Q: The target is a pyridoxamine 5'-phosphate oxidase N-terminal domain-containing protein: MVMALPQSVKKILQDKTYGHVVTRNADGTPQVTMVWMDVEGDEVLFNTAEGRLKPKNLRRDPRVIVSVQDRNDPQSHMVLHGKASVTEAGADQHIDKLAKRFLGADKYPFRRPGEKRLIVRIKVDRIGGYGPKMQPWT

The starting binder is a nanobody, numbered sequentially along its chain: DVQLQESGGGLVQAGGSLRLSCAASGSDLADLLVGWWRQAPGKEREFVARIVLEAYIKLADSVKGRFTISIDSAENTLALQMNRLKPEDTAVYYCFARAIREYWGQGTQVTVSS

Predicted starting complex, target first:
């Protein structure tokens, strides 16, 4: 069941926050990579590019897990479970937004000619882990 | 599994340049922590350079201003451009990637003659 995100979760994801994204390879083994996190409304976002393993995996099997550790409180972490969709619309603007937040650059400076950016949008159905003072993220 | 293969090593005179390349399969380098370490005879392996998310570059102090690290995401290759080489840069250079575990190439020899 898709859930609304607690404000405490949105606040973390709106900051300069990195996440480890787990997708499933065709053979069922996990792929784990780090991404710049984002949130829009109640959807968790990250950016990627066409031709990479993450979008291939998520189109085959949309089940996704994102682990986020609070860098200011390393014992606090959230584990977001959900289903992903992969879209191209708005992805160029999105990676530029992330570049501004994480790098201070107006445009993503590592764009390659012909590269097609993608947004992964995650509808979260469960949040694990615990936040400040060992409290749940609810 | 990630597989890494270095190329571009060789013999060069001091002050010269070399470009090392590392071809990768099994994962996308742009999504990983990737870099270069080196090992001179009789010494411990030492950090040279790394890049994370195509964006976060760190170079060892000894190579700052002389070496440049980059990723070609279309070819899935990692490069190390080495300029103004010194005899002290002589070493086997290893491509490195970190995902769930660490992956290493076989190494490529760089020899800088005085």
């Amino acid at each position: 069941m898709v859930m609304a995100l607690p404000q405490s979760v949105k606040k973390i994801l709106q900051d300069k926050t990195y996440g480890h994204v787990v997708t499933r390879n065709a053979d069922g083994t996990p792929q784990v990579t780090m991404v710049w996190m984002d949130v829009e409304g109640d959807e968790v976002l990250f950016n990627t590019a066409e031709g990479r393993l993450k979008p291939k995996n998520l189109r085959r099997d949309p089940r996704v897990i994102v682990s986020v550790q609070d860098r200011n409180d390393p014992q606090s972490h959230m584990v977001l479970h959900g289903k992903a969709s992969v879209t191209e619309a708005g992805a160029d603007q999105h990676i530029d937004k992330l570049a501004k937040r994480f790098l201070g650059a107006d445009k993503y400076p590592f764009r390659r000619p012909g590269e097609k950016r993608l947004i992964v949008r995650i509808k979260v159905d469960r949040i694990g882990g615990y936040g400040p003072k060992m409290q749940p993220w609810t | 599994d990630v597989q890494l293969q270095e190329s571009g090593g060789g013999l060069v005179q001091a002050g010269g340049s070399l470009r090392l390349s590392c071809a990768a399969s099994g994962s996308d380098l742009a999504d990983l922590l990737v870099g270069w370490w080196r090992q001179a005879p009789g010494k411990e392996r030492e950090f040279v350079a790394r890049i994370v998310l195509e964006a976060y570059i760190k170079l060892a102090d000894s190579v700052k201003g002389r070496f440049t690290i980059s990723i070609d995401s279309a070819e899935n290759t990692l490069a190390l451009q080495m300029n103004r080489l010194k005899p002290e840069d002589t070493a086997v250079y290893y491509c490195f990637a970190r995902a769930i575990r660490e992956y290493w190439g076989q190494g490529t020899q760089v020899t800088v003659s005085s």

Where do they meet?

A: The binder's CDR1 lies against the target's Thr33 and charged Arg52 and Lys54. CDR2 reaches a largely hydrophobic patch, including target Tyr18, Met34, Trp36, Leu103 and Phe110, while CDR3 touches target Val32. Every structure and effect here is computed, without laboratory measurement.

Q: Are Asp28→Asn and Val52→Arg likely to make the binder stickier?

A: No, likely far less sticky, with no reliable pose. CDR1's Asp28 rests against target Arg52 and hydrogen-bonds to target Leu53's backbone; CDR2's Val52 grazes target Met34. Removing a negative charge and adding a positive one may both suit this basic site poorly.

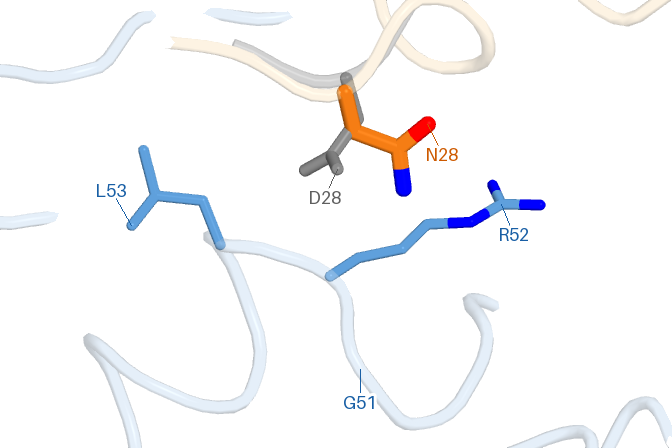
Asp28→Asn overlaid on the parent pose, with the old side chain gray, the new orange, and target Gly51, Arg52 and Leu53 blue. Dashes in these pictures mark polar contacts in a single prediction; the text goes by what most predictions agree on, which may be fewer bonds.

Q: After Asp31→Val and Leu53→Phe, how well does it bind?

A: Probably far less well, and its placement is uncertain. Valine cannot make Asp31's salt bridges to target Arg52 and Lys54. Phenylalanine may also crowd target Tyr18 and Met34, where the binder's Leu53 sits.

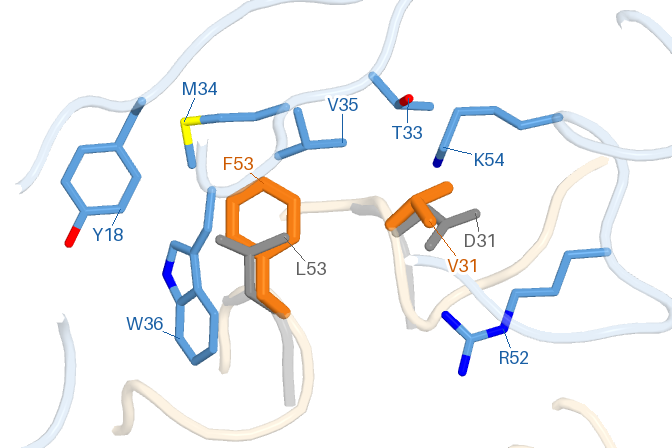
Leu53→Phe and Asp31→Val overlaid near target Tyr18, Met34, Arg52 and Lys54.

Q: Is predicted binding lower or higher after Ala30→Asp, Val52→Phe and Leu53→Pro?

A: Much lower, without a dependable pose. Ala30 only brushes target Arg52. In CDR2, a bulky ring beside a backbone-restricting proline could distort the loop facing target Met34.

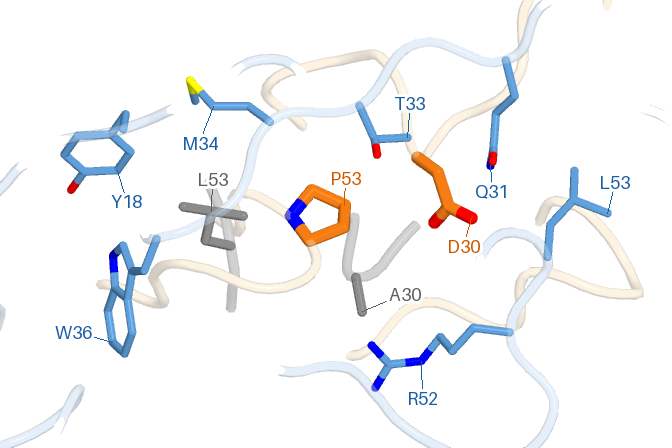
Leu53→Pro and Ala30→Asp with target Tyr18, Met34 and Arg52.

Q: How do Leu53→Trp and Tyr56→Leu change affinity?

A: They probably lower it greatly, leaving the pose unresolved. The binder's Tyr56 hydrogen-bonds to target Tyr18 and Trp36, which leucine's side chain cannot do, and tryptophan may overfill Leu53's space.

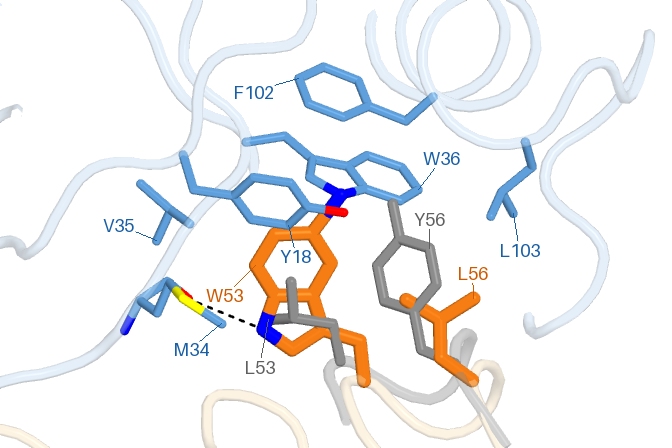
Leu53→Trp and Tyr56→Leu with target Tyr18, Met34 and Trp36.

Q: Are Leu53→Val, Ala55→Trp and Ile100→Val likely to make it stickier?

A: No, likely much less sticky, with no trustworthy placement. The binder's small Ala55 nestles against target Leu103 and Phe110, perhaps leaving no room for tryptophan. Both valines shorten side chains that supply hydrophobic contact.

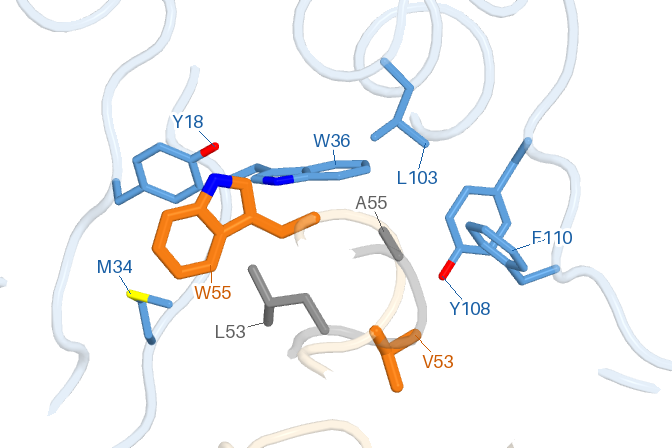
Ala55→Trp and Leu53→Val overlaid near target Met34, Leu103 and Phe110.

Q: How well does it bind after Asp31→Glu, Leu53→Ser and Tyr56→Asn?

A: Probably far less well; no clear pose emerges. Glutamate keeps Asp31's charge but moves it outward, while serine and asparagine remove hydrophobic surface from CDR2. Their separate effects are unknown.

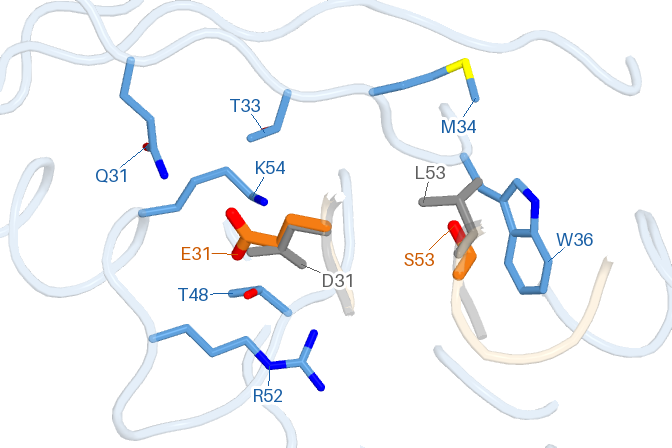
Asp31→Glu and Leu53→Ser overlaid near target Met34, Arg52 and Lys54.

Q: Is binding expected to be lower or higher after Ala30→Pro, Glu54→Met and Ile100→Leu?

A: Higher, so this variant becomes the parent sequence. The binder's Pro30 presses on target Arg52, which alanine only skims. Met54 keeps contact with target Phe110 but gives up glutamate's salt bridge to target Arg52 and hydrogen bond to Tyr108. Leu100 still meets target Val32 and now leans on the binder's own Pro30. Better packing and a stiffer CDR1 may outweigh the lost polar bonds.

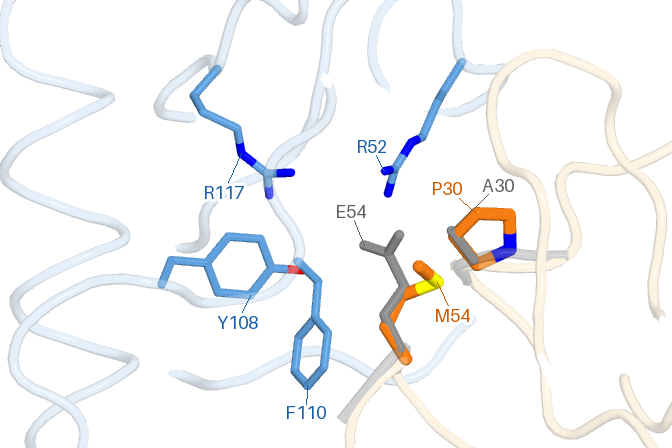
Glu54→Met and Ala30→Pro with target Arg52, Tyr108 and Phe110.

Q: What do Ser27→Asp, Asp31→Lys and Ala99→Tyr do to affinity?

A: They probably cut it sharply, and the pose becomes unreliable. Lysine puts a positive charge where Asp31 pairs with target Arg52 and Lys54, suggesting repulsion. The binder's Ser27 and Ala99 make only faint contacts, though tyrosine could crowd target Val32.

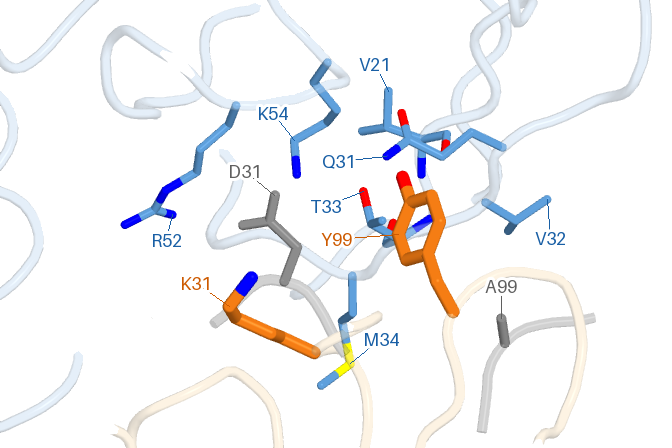
Asp31→Lys and Ala99→Tyr overlaid near target Val32, Arg52 and Lys54.

Q: Are Leu32→Met and Leu33→Ile likely to make it stickier?

A: Yes, likely stickier, and both join the parent sequence. In CDR1, Met32 makes no lasting target contact, but Ile33 reaches target Met34, which leucine does not steadily touch. The binder's Asp31 gains a backbone-to-backbone hydrogen bond with Met34, Ala99 settles on target Thr33, and Leu100 leaves Pro30 and reaches target His20. Tyr56 loses its packing on target Tyr18 and its bond to Trp36. Isoleucine favors an extended backbone, which may help align CDR1 with the target strand.

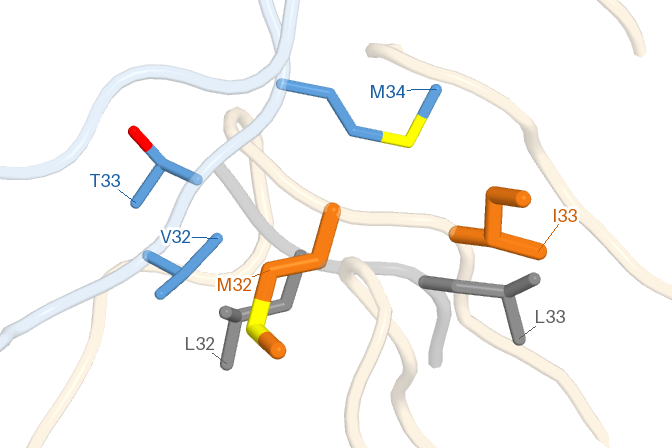
Leu32→Met and Leu33→Ile with target Val32, Thr33 and Met34.

Q: After Ile33→Met, Arg98→Leu and Leu100→Thr, how well does it bind?

A: Probably less well. Neither Met33 nor CDR3's Leu98 keeps its predecessor's contact with target Met34, and the smaller, polar Thr100 loses target His20 and only grazes Val32. The binder's Tyr56 recovers its earlier contacts, but Asp31's backbone bond disappears, suggesting a looser fit along the strand.

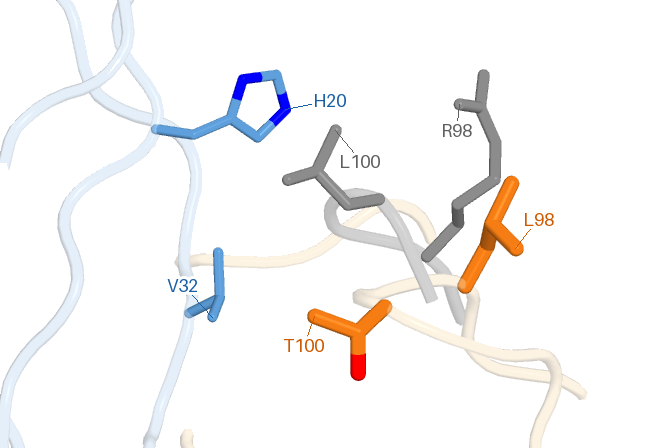
Leu100→Thr and Arg98→Leu with target His20 and Val32.

Q: Is modelled binding lower or higher after Asp31→Tyr, Met54→Leu and Leu100→Val?

A: Far lower, with no convincing pose. The other two changes stay hydrophobic, so losing Asp31's salt bridges to target Arg52 and Lys54 is a plausible, though unisolated, cause.

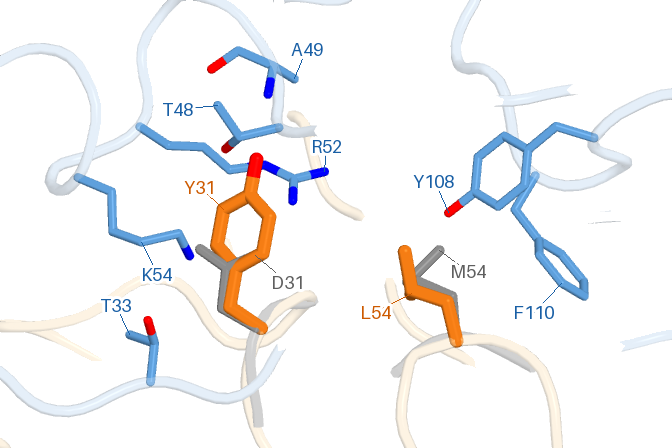
Asp31→Tyr and Met54→Leu overlaid near target Arg52, Lys54 and Phe110.

Q: How do Pro30→Ala and Ile33→Leu change affinity?

A: They probably lower it. Both restore starting residues: Ala30 just brushes target Arg52, and Leu33 slips off target Met34. Asp31's backbone bond and the CDR3 contacts with target Thr33 and His20 also go, while Tyr56's return. Met32 remains, so it apparently cannot sustain the parent's arrangement without this pair.

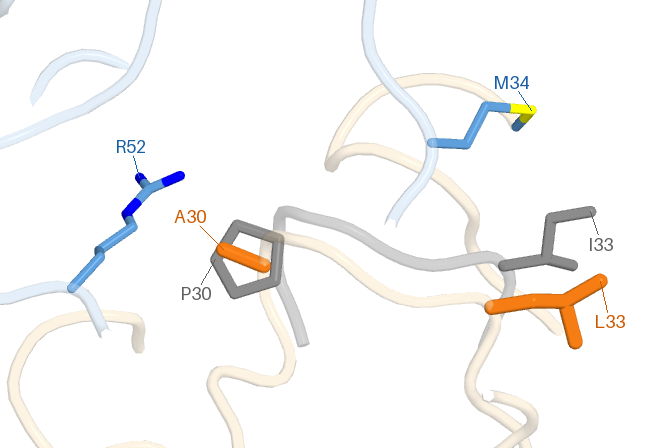
Pro30→Ala and Ile33→Leu with target Met34 and Arg52.

Q: Are Asp31→Trp and Leu53→Met likely to make it stickier?

A: No, likely far less sticky, and its position is unclear. Tryptophan puts a large neutral ring where aspartate pairs with target Arg52 and Lys54. Methionine stays hydrophobic but may fit target Tyr18 and Met34 differently.

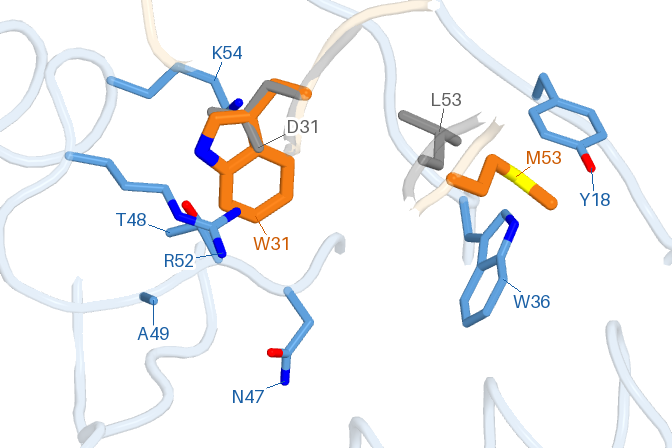
Asp31→Trp and Leu53→Met overlaid near target Tyr18, Arg52 and Lys54.

Q: How well does it bind after Ser27→Gln and Ala99→Leu?

A: Probably much less well. Gln27, like serine, only skims the target. Leu99 touches target Thr33 lightly where alanine sits snugly, so its bulk may push the binder off the strand. Consistent with that, Asp31's backbone bond, Ile33's contact with target Met34 and Leu100's with target His20 vanish, although Tyr56 regains contacts.

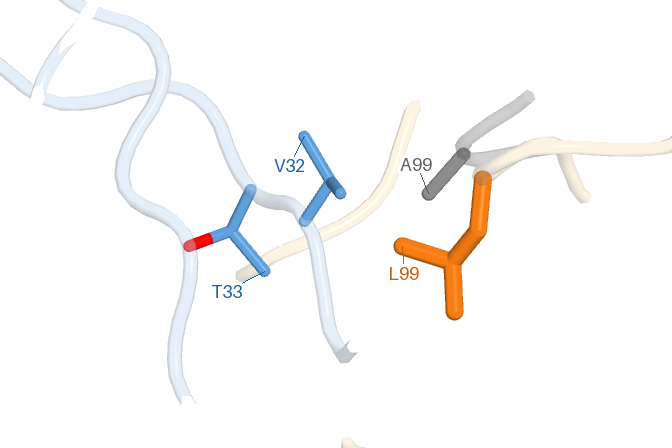
Ala99→Leu with target Val32 and Thr33, the earlier binder overlaid on the new pose.

Q: Is predicted binding lower or higher after Pro30→Ser and Asp31→Leu?

A: Much lower, with no settled pose. Serine gives up the proline ring resting on target Arg52, and leucine cannot form salt bridges with target Arg52 or Lys54. Both losses could loosen CDR1.

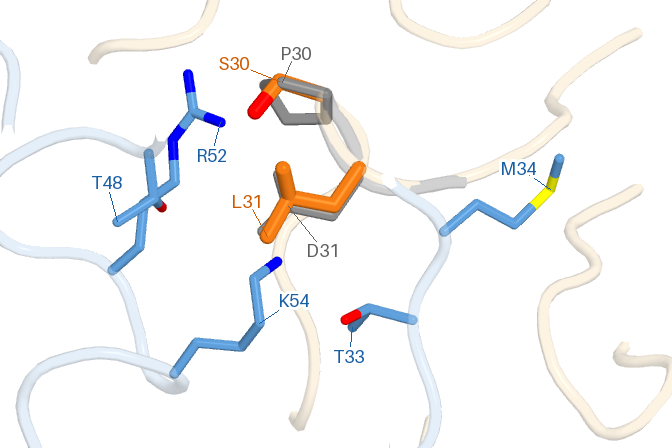
Asp31→Leu and Pro30→Ser overlaid near target Thr33, Arg52 and Lys54.

Q: How do Ser27→Thr and Tyr56→Asn change affinity?

A: They probably raise it, and both are kept. Thr27 makes only light contacts, now including target Leu53. Asn56 trades tyrosine's hydrogen bond to target Phe102's backbone for one to target Tyr18, and the binder's Val52 now packs against that ring too. The shorter side chain may suit the current pose. Asn56's earlier poor showing comes with other changes and a different parent.

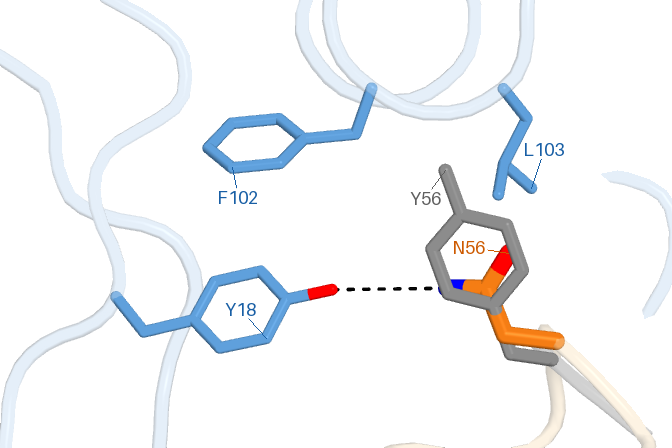
Tyr56→Asn with target Tyr18, Phe102 and Leu103.

Q: Which design comes out best?

A: That last variant, predicted to bind far better than the start, with a confidently modelled interface. It carries Ser27→Thr, Ala30→Pro, Leu32→Met, Leu33→Ile, Glu54→Met, Tyr56→Asn and Ile100→Leu: DVQLQESGGGLVQAGGSLRLSCAASGTDLPDMIVGWWRQAPGKEREFVARIVLMANIKLADSVKGRFTISIDSAENTLALQMNRLKPEDTAVYYCFARALREYWGQGTQVTVSS

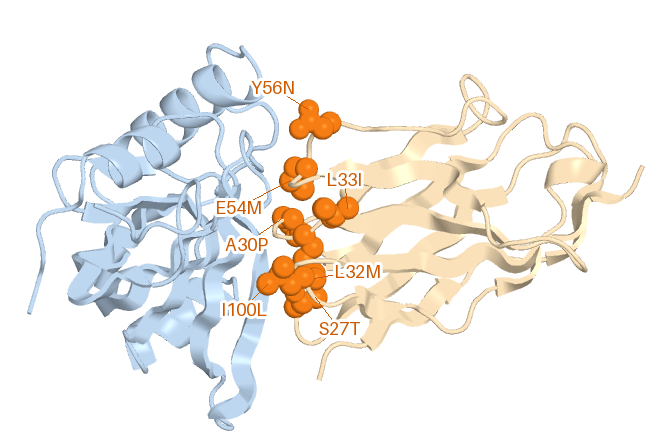
The final complex, target pale blue and binder pale orange, with changed side chains as orange spheres.

Q: What does this target want from a binder?

A: The predictions favor an acidic CDR1 lying close along the target strand. That means binder Asp31 pairing with target Arg52 and Lys54, Asp28 and Pro30 against Arg52, and Ile33 on Met34.

In CDR2, they favor hydrophobic Val52 on target Tyr18, Leu53 on Met34 and Val35, and Met54 on Phe110, with a small Ala55 against Leu103 and a polar Asn56 bonding to Tyr18. In CDR3, they favor a small Ala99 and a hydrophobic Leu100 over target Thr33, Val32 and His20.

They argue against replacing the binder's Asp31 or Leu53, adding bulk at 55 or 99, or shrinking 100. Every variant combines changes, so each single-position preference remains an inference.